# Substitutions in a minibinder against a Trichoderma eliciting plant response-like protein

The target was an eliciting plant response-like protein from Trichoderma, possibly a single domain of it. Its modelled binding site consisted largely of loops and combined hydrophobic and aromatic side chains, acidic residues and exposed backbone.

Target sequence: MVSLHFFQVATILLSVSAETVTVTSEKLYDDPLRPLSEVACWRKNTGFMPNLNWKLQKDAGAFIGIPAIKGPGSAACFSCWEVNFDGVMKYFLALDGTKSDFVLSVKGIQSLTSEAQEFVTLDANATEVDVLNCGLSVYEIHAYDF

Starting sequence of the 74-residue helical binder: SREELREAYEYFLELLREAEREFGGGSRAASLVRRRLYRAFKEVIADPSLSGEERLERLREAFEAAEAEARRLQ

Here is the predicted structure of the unmutated complex.
């Protein structure tokens, strides 16, 4: 008798790579006027791609720091992440590097929990998803880089 | 070289258009292929040890693997 579970496990491993991560908060991410030159994906003299007119954190919207980002050349820069906590699901663009945790603004954590408190640590499921979910088109975000 | 990176970018765009033709641009299948191709693209432009030919080959391989997986979703 062949189990349906064998079939589904193989499909899940190929299609979705969810992981349980610790999510902490960073109050600096809440400052709408903080320059994006402070985030790890910012190239020192050229910033982001020329077709992104982003200078301040308010321009980027809700973003996330992740440990895979080591600097502006990291392949993880501009990856889009679905963060799921207790059935609440939000999308965040990865722009900053962290030591080990996934890091959201205080407002970003509050959007997942409905809690008003600043210092909440979550265990959440994080999945890299199509960057369109973060409002970016793959046809446009590198249009002037090459 | 800059020219090789541009060639990789143009091939990446070509493969994206192929995925959209095969699966429909709004489909779950196309979305999977875009995610896999975009990640592969960023990896090949980030690795200075790759030749231009190796970059194109890796993009093609990523596309073929993602395409096969996407067909199983249909």
């Amino acid at each position: 008798m062949v189990s349906l579970h064998f079939f589904q496990v193989a499909t899940i491993l190929l299609s979705v790579s969810a992981e349980t991560v610790t999510v902490t908060s960073e109050k600096l991410y809440d400052d709408p006027l903080r320059p994006l030159s402070e985030v790890a994906c910012w190239r020192k003299n050229t910033g982001f791609m020329p077709n992104l007119n982003w200078k301040l954190q308010k321009d980027a919207g809700a973003f996330i720091g992740i440990p895979a980002i080591k600097g502006p050349g990291s392949a993880a820069c501009f990856s889009c992440w679905e963060v799921n906590f207790d059935g609440v699901m939000k999308y965040f663009l990865a722009l900053d590097g962290t030591k080990s945790d996934f890091v959201l603004s205080v407002k970003g954590i509050q959007s997942l929990t409905s809690e008003a408190q600043e210092f909440v640590t979550l265990d959440a499921n994080a999945t890299e998803v199509d960057v369109l979910n973060c409002g970016l088109s793959v046809y446009e975000i590198h249009a002037y880089d090459f | 070289s800059r020219e090789e990176l541009r060639e990789a970018y143009e091939y990446f765009l070509e493969l994206l258009r192929e995925a959209e033709r095969e699966f429909g641009g709004g489909s779950r299948a196309a979305s999977l292929v875009r995610r896999r191709l975009y990640r592969a693209f960023k990896e090949v432009i980030a690795d200075p040890s790759l030749s231009g030919e190796e970059r194109l080959e890796r993009l093609r391989e990523a596309f073929e693997a993602a395409e096969a997986e996407a067909r199983r979703l249909q």

All structures and binding outcomes here were computed, with no affinity measurements behind them. Each candidate was built on the best design so far and compared with it. Residues belong to the binder unless marked as the target's.

## Candidate 1: p.Arg2Asp

Arg2, in helix 1, only grazed target Asp145. Its replacement with aspartate was expected to reduce affinity sharply. No reliable binding arrangement emerged. Repulsion between the aspartates may have contributed, although so marginal a contact hardly explains the size of the effect.

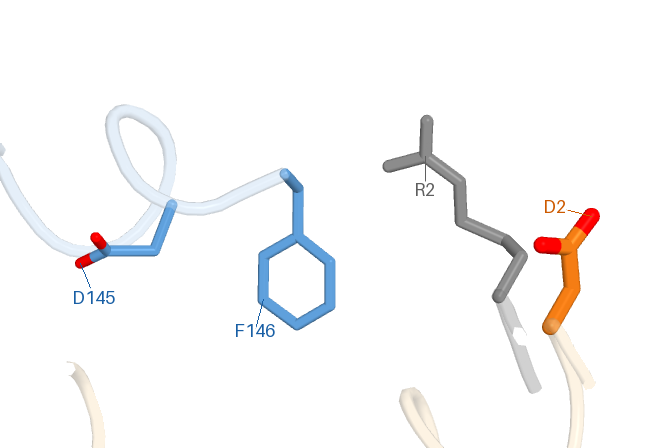
The p.Arg2Asp substitution near target Asp145 and Phe146, with the old side chain gray, the new one orange and target residues blue. Here and below, any dashes link polar atoms that lie close in one sampled model; a bond that most other predictions lack is treated as absent in the text.

## Candidate 2: p.Lys42Arg

Lys42, in helix 2, hydrogen-bonded to the backbone of target Ala75 and Cys77 and rested against the former. With arginine there, predicted binding was much weaker. The binder could not be placed with confidence, suggesting that the starting interface did not readily accommodate the bulkier guanidinium group.

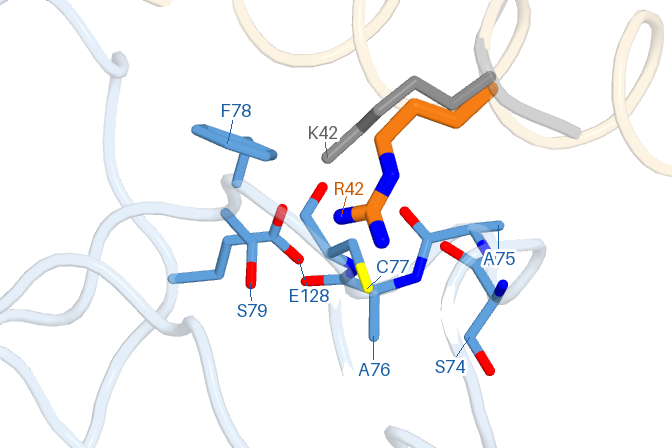
The p.Lys42Arg variant overlaid on the earlier design's pose, near target Ala75, Cys77 and Glu128.

## Candidate 3: p.Tyr38Phe and p.Gln74Arg

Tyr38, in helix 2, lay against target Val131, Val138, Ile141 and His142 and hydrogen-bonded to that histidine; terminal Gln74 had no consistent target contact. Changing them to phenylalanine and arginine was predicted to be severely damaging. The modelled complex became uncertain. Loss of the tyrosine hydroxyl was a plausible cause, but neither substitution was examined alone.

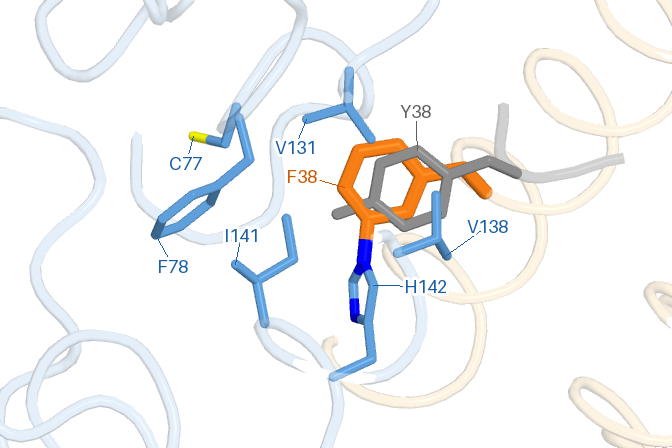
The p.Tyr38Phe substitution among target Val131, Val138, Ile141 and His142.

## Candidate 4: p.Arg6Val and p.Tyr9Trp

In helix 1, Arg6 contacted target Phe146 and hydrogen-bonded to its backbone, while Tyr9 met target His142 and Phe146. Valine and tryptophan at these positions were together expected to reduce affinity greatly. No dependable pose remained, perhaps because valine could not replace the hydrogen bond, the larger indole fitted poorly, or both.

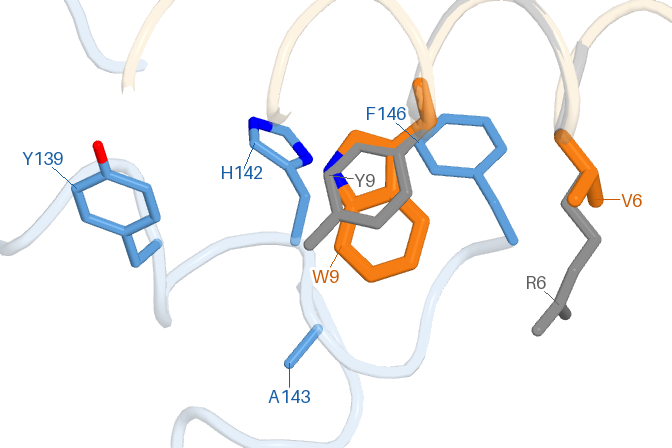
The p.Arg6Val and p.Tyr9Trp substitutions overlaid on the earlier pose, near target His142 and Phe146.

## Candidate 5: p.Leu5Asp

Leu5, in helix 1, rested against target Phe146. Introducing aspartate made predicted binding far weaker. The binder had no convincing placement, probably because a short, charged side chain is a poor partner for a phenyl ring.

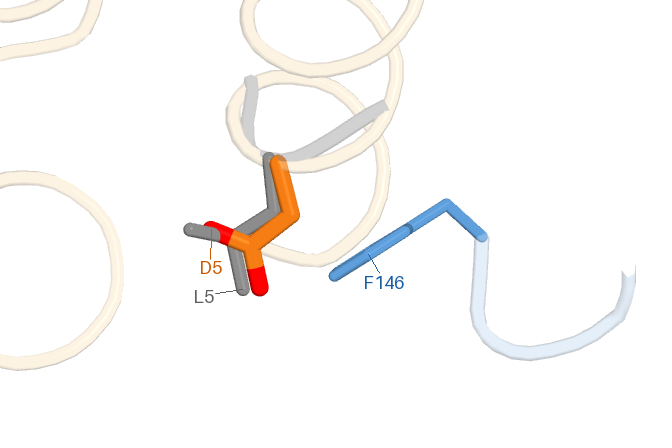
The p.Leu5Asp variant overlaid on the earlier pose, beside target Phe146.

## Candidate 6: p.Arg34His

Arg34, in helix 2, lay against target Asp130 and formed a salt bridge with it. Histidine was predicted to be highly damaging here. The complex was left poorly defined; being shorter and mostly neutral, histidine probably could not sustain the ion pair.

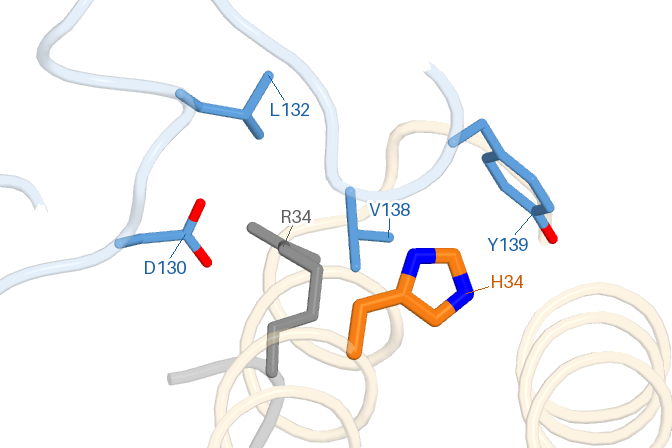
The p.Arg34His substitution near target Asp130, Leu132 and Val138.

## Candidate 7: p.Leu13Phe and p.Arg34His

Phenylalanine replaced Leu13, a helix 1 contact of target Tyr139, while histidine again replaced the arginine paired with target Asp130. Predicted binding was far weaker than for the starting design. No trustworthy arrangement was obtained. The phenylalanine thus did not rescue p.Arg34His, and its own effect remained unknown.

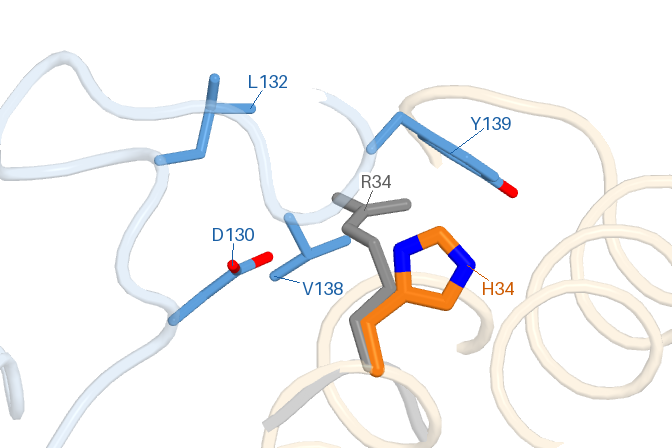
The p.Arg34His substitution of this variant overlaid on the earlier pose, near target Asp130 and Tyr139.

## Candidate 8: p.Leu16Val and p.Ser31Ala

Leu16, in helix 1, contacted target Val138 and Tyr139, and Ser31, in helix 2, hydrogen-bonded to target Asp130. Trimming them to valine and alanine was expected to enhance affinity, and both substitutions were carried forward.

Val16 kept both partners, and Ala31 sat against target Asp130 without a hydrogen bond. Elsewhere, Phe12 gained contact with target Val138, and Arg35 with target Asp130. Smaller side chains may have let the helices settle more snugly, although neither substitution could be credited separately.

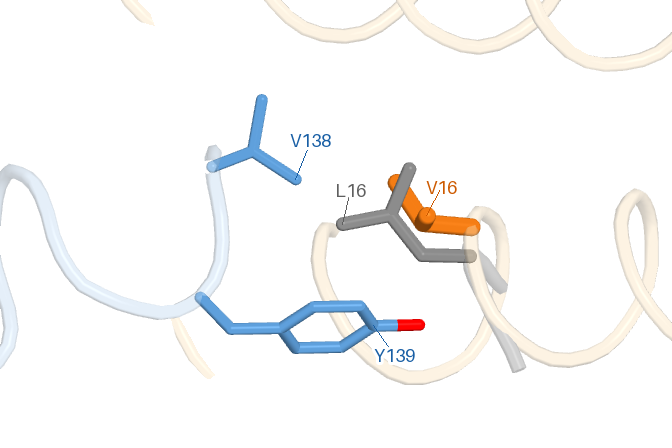
The p.Leu16Val substitution beside target Val138 and Tyr139.

## Candidate 9: p.Glu69Val

Glu69, in helix 3, brushed the target's Leu13. A change to valine was predicted to be strongly damaging. Val69 made no persistent target contact. The contacts did not explain so large a loss, though valine's lower helix propensity may have mattered.

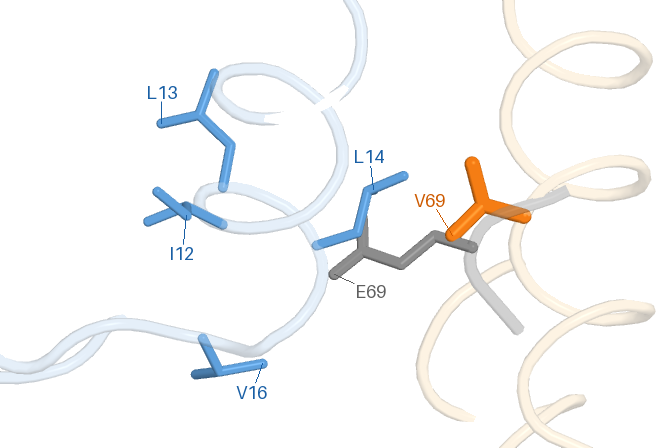
The p.Glu69Val substitution with target Ile12, Leu13, Leu14 and Val16.

## Candidate 10: p.Phe12Ile and p.Lys42Ile

Phe12, in helix 1, now touched target Val138, while Lys42 still engaged the backbone of target Ala75 and Cys77. With isoleucine at both positions, predicted binding was much weaker. The binding mode became uncertain. An isoleucine side chain cannot donate lysine's hydrogen bonds, but losing the aromatic ring could also have contributed.

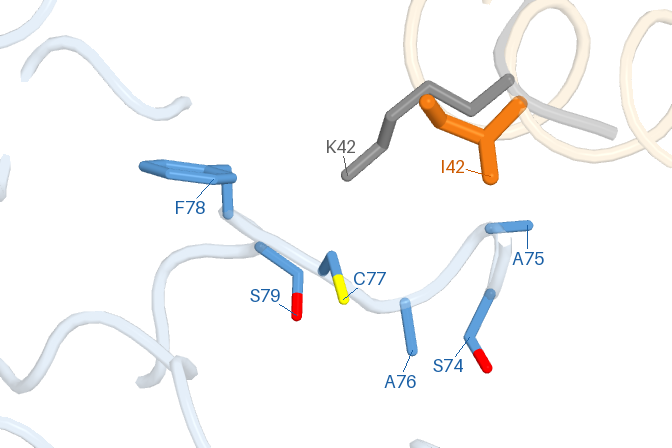
The p.Lys42Ile substitution overlaid on the earlier pose, near target Ala75 and Cys77.

## Candidate 11: p.Arg35Leu

Arg35, in helix 2, ran along target Glu128, Val129 and Asp130 and hydrogen-bonded to the glutamate's backbone. Leucine was predicted to be advantageous and was retained.

Leu35 covered the same residues without the hydrogen bond, and binder Leu13 gained contact with target Val138. Despite its acidic neighbours, this position apparently needed no positive charge, and a less flexible, nonpolar side chain may have suited target Val129.

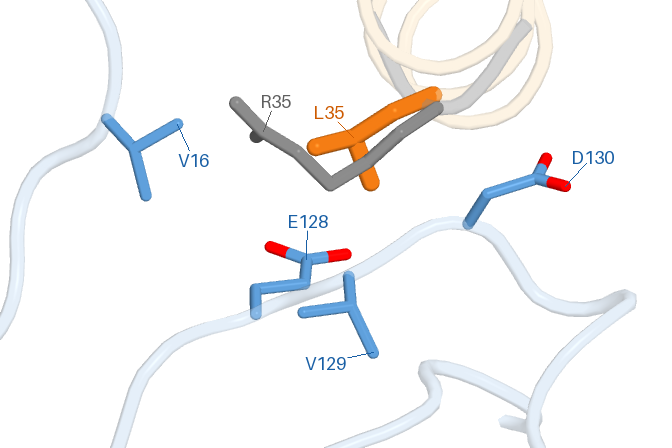
The p.Arg35Leu substitution beside target Glu128, Val129 and Asp130.

## Candidate 12: p.Ala31Glu

Ala31 sat against target Asp130. Glutamate in its place was predicted to be tolerated, with no clear gain, so alanine stayed. Glu31 only skimmed target Asp130 and Asn133, and binder Leu13 lost contact with target Val138. The carboxylate may have avoided repulsion by turning toward solvent.

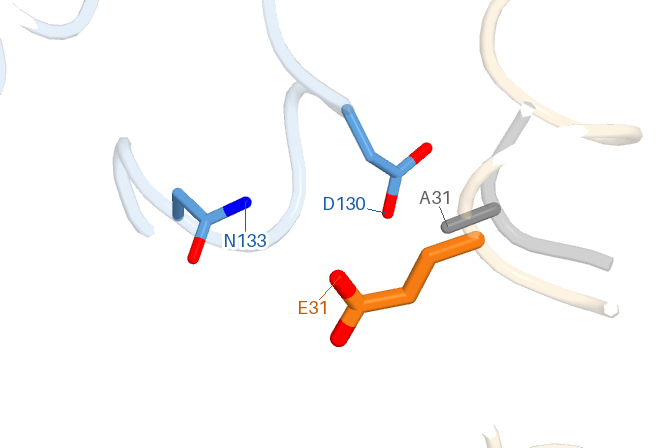
The p.Ala31Glu substitution near target Asp130 and Asn133.

## Candidate 13: p.Arg34His

In the best design so far, now carrying Val16, Ala31 and Leu35, Arg34 still formed its salt bridge with target Asp130. Histidine in this background was expected to reduce affinity markedly. His34 scarcely reached the aspartate, and binder Leu13 lost contact with target Val138. Together with candidate 6, this suggested a continuing need for arginine's reach and charge.

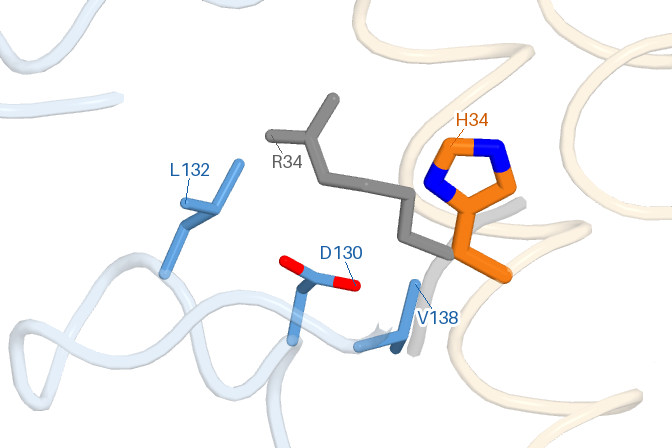
The p.Arg34His substitution with target Asp130, Leu132 and Val138.

## Candidate 14: p.Lys42Arg

Lys42, still hydrogen-bonded to the backbone of target Ala75 and Cys77, was changed to arginine in the same updated background. Predicted binding was stronger, and this became the best design so far.

Arg42 kept the packing and backbone bond with target Ala75, lost the bond to target Cys77, and added contact with target Ser79 and a salt bridge with target Glu128. Ala46 also met target Ala75, while Tyr38 lost contact with target Ile141. Because the same substitution had been strongly unfavorable in candidate 2, the intervening changes may have positioned helix 2 so that arginine could exploit the glutamate.

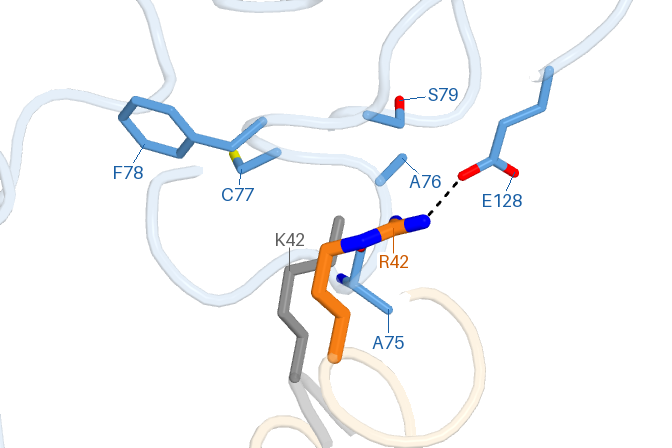
The p.Lys42Arg substitution near target Ala75, Cys77, Ser79 and Glu128.

## Candidate 15: p.Glu20Val

Glu20, in helix 1, leaned on target Tyr139 and hydrogen-bonded to it. Valine left predicted binding essentially unchanged and was not adopted. Val20 made only glancing contact with the tyrosine, while Arg34 gained contact with target Val138. The hydrogen bond may have contributed little, or the new packing may have offset its loss.

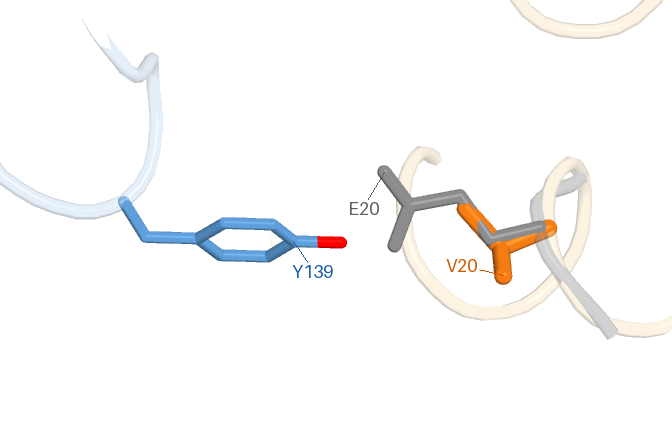
The p.Glu20Val substitution beside target Tyr139.

## Candidate 16: p.Leu35Ala

Leu35 covered target Glu128, Val129 and Asp130. Shortening it to alanine was predicted to be roughly neutral, and leucine was kept. Ala35 still contacted target Val129 and Asp130. The gain in candidate 11 therefore probably owed more to removing arginine than to leucine's bulk.

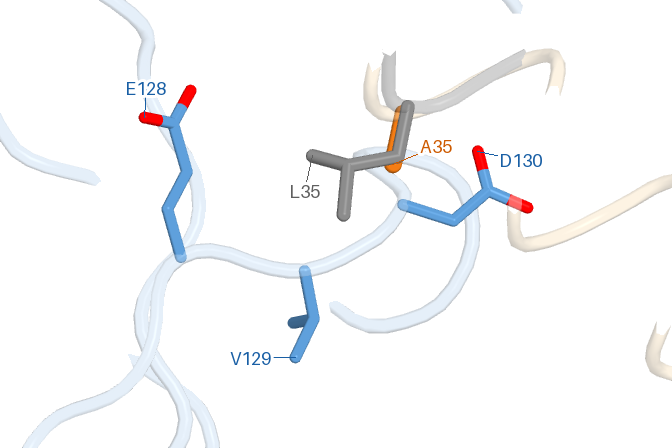
The p.Leu35Ala substitution beside target Glu128, Val129 and Asp130.

## Final design and interface preferences

The best design overall was candidate 14, combining p.Leu16Val, p.Ser31Ala, p.Arg35Leu and p.Lys42Arg. Its predicted binding was far stronger than that of the starting design, and its interface was modelled with confidence.

Final sequence: SREELREAYEYFLELVREAEREFGGGSRAAALVRLRLYRAFREVIADPSLSGEERLERLREAFEAAEAEARRLQ

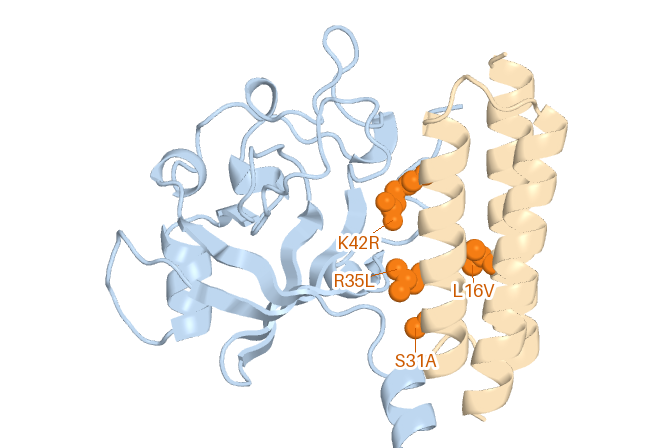
The final complex, with the target pale blue, the binder pale orange and side chains that differ from the start as orange spheres.

On helix 1, the predictions favored a largely hydrophobic face, with Leu5 and Tyr9 against target Phe146 and with Phe12, Leu13 and Val16 over the patch formed by target Val138 and Tyr139. On helix 2, they favored a long, positive Arg34 for target Asp130 and a nonpolar leucine or alanine at position 35. Tyr38 hydrogen-bonded to target His142, and Phe41 and Ile45 completed the packing around target Phe146. Position 42 suited a long, cationic hydrogen-bond donor, with arginine preferred only once Val16, Ala31 and Leu35 were present. Positions 20 and 31 allowed some variation.

The predictions argued against aspartate at positions 2 and 5, histidine at 34 and valine at 69. They also advised caution in replacing Arg6, Tyr9, Phe12 or Tyr38, or placing isoleucine at 42, although that evidence came only from paired substitutions.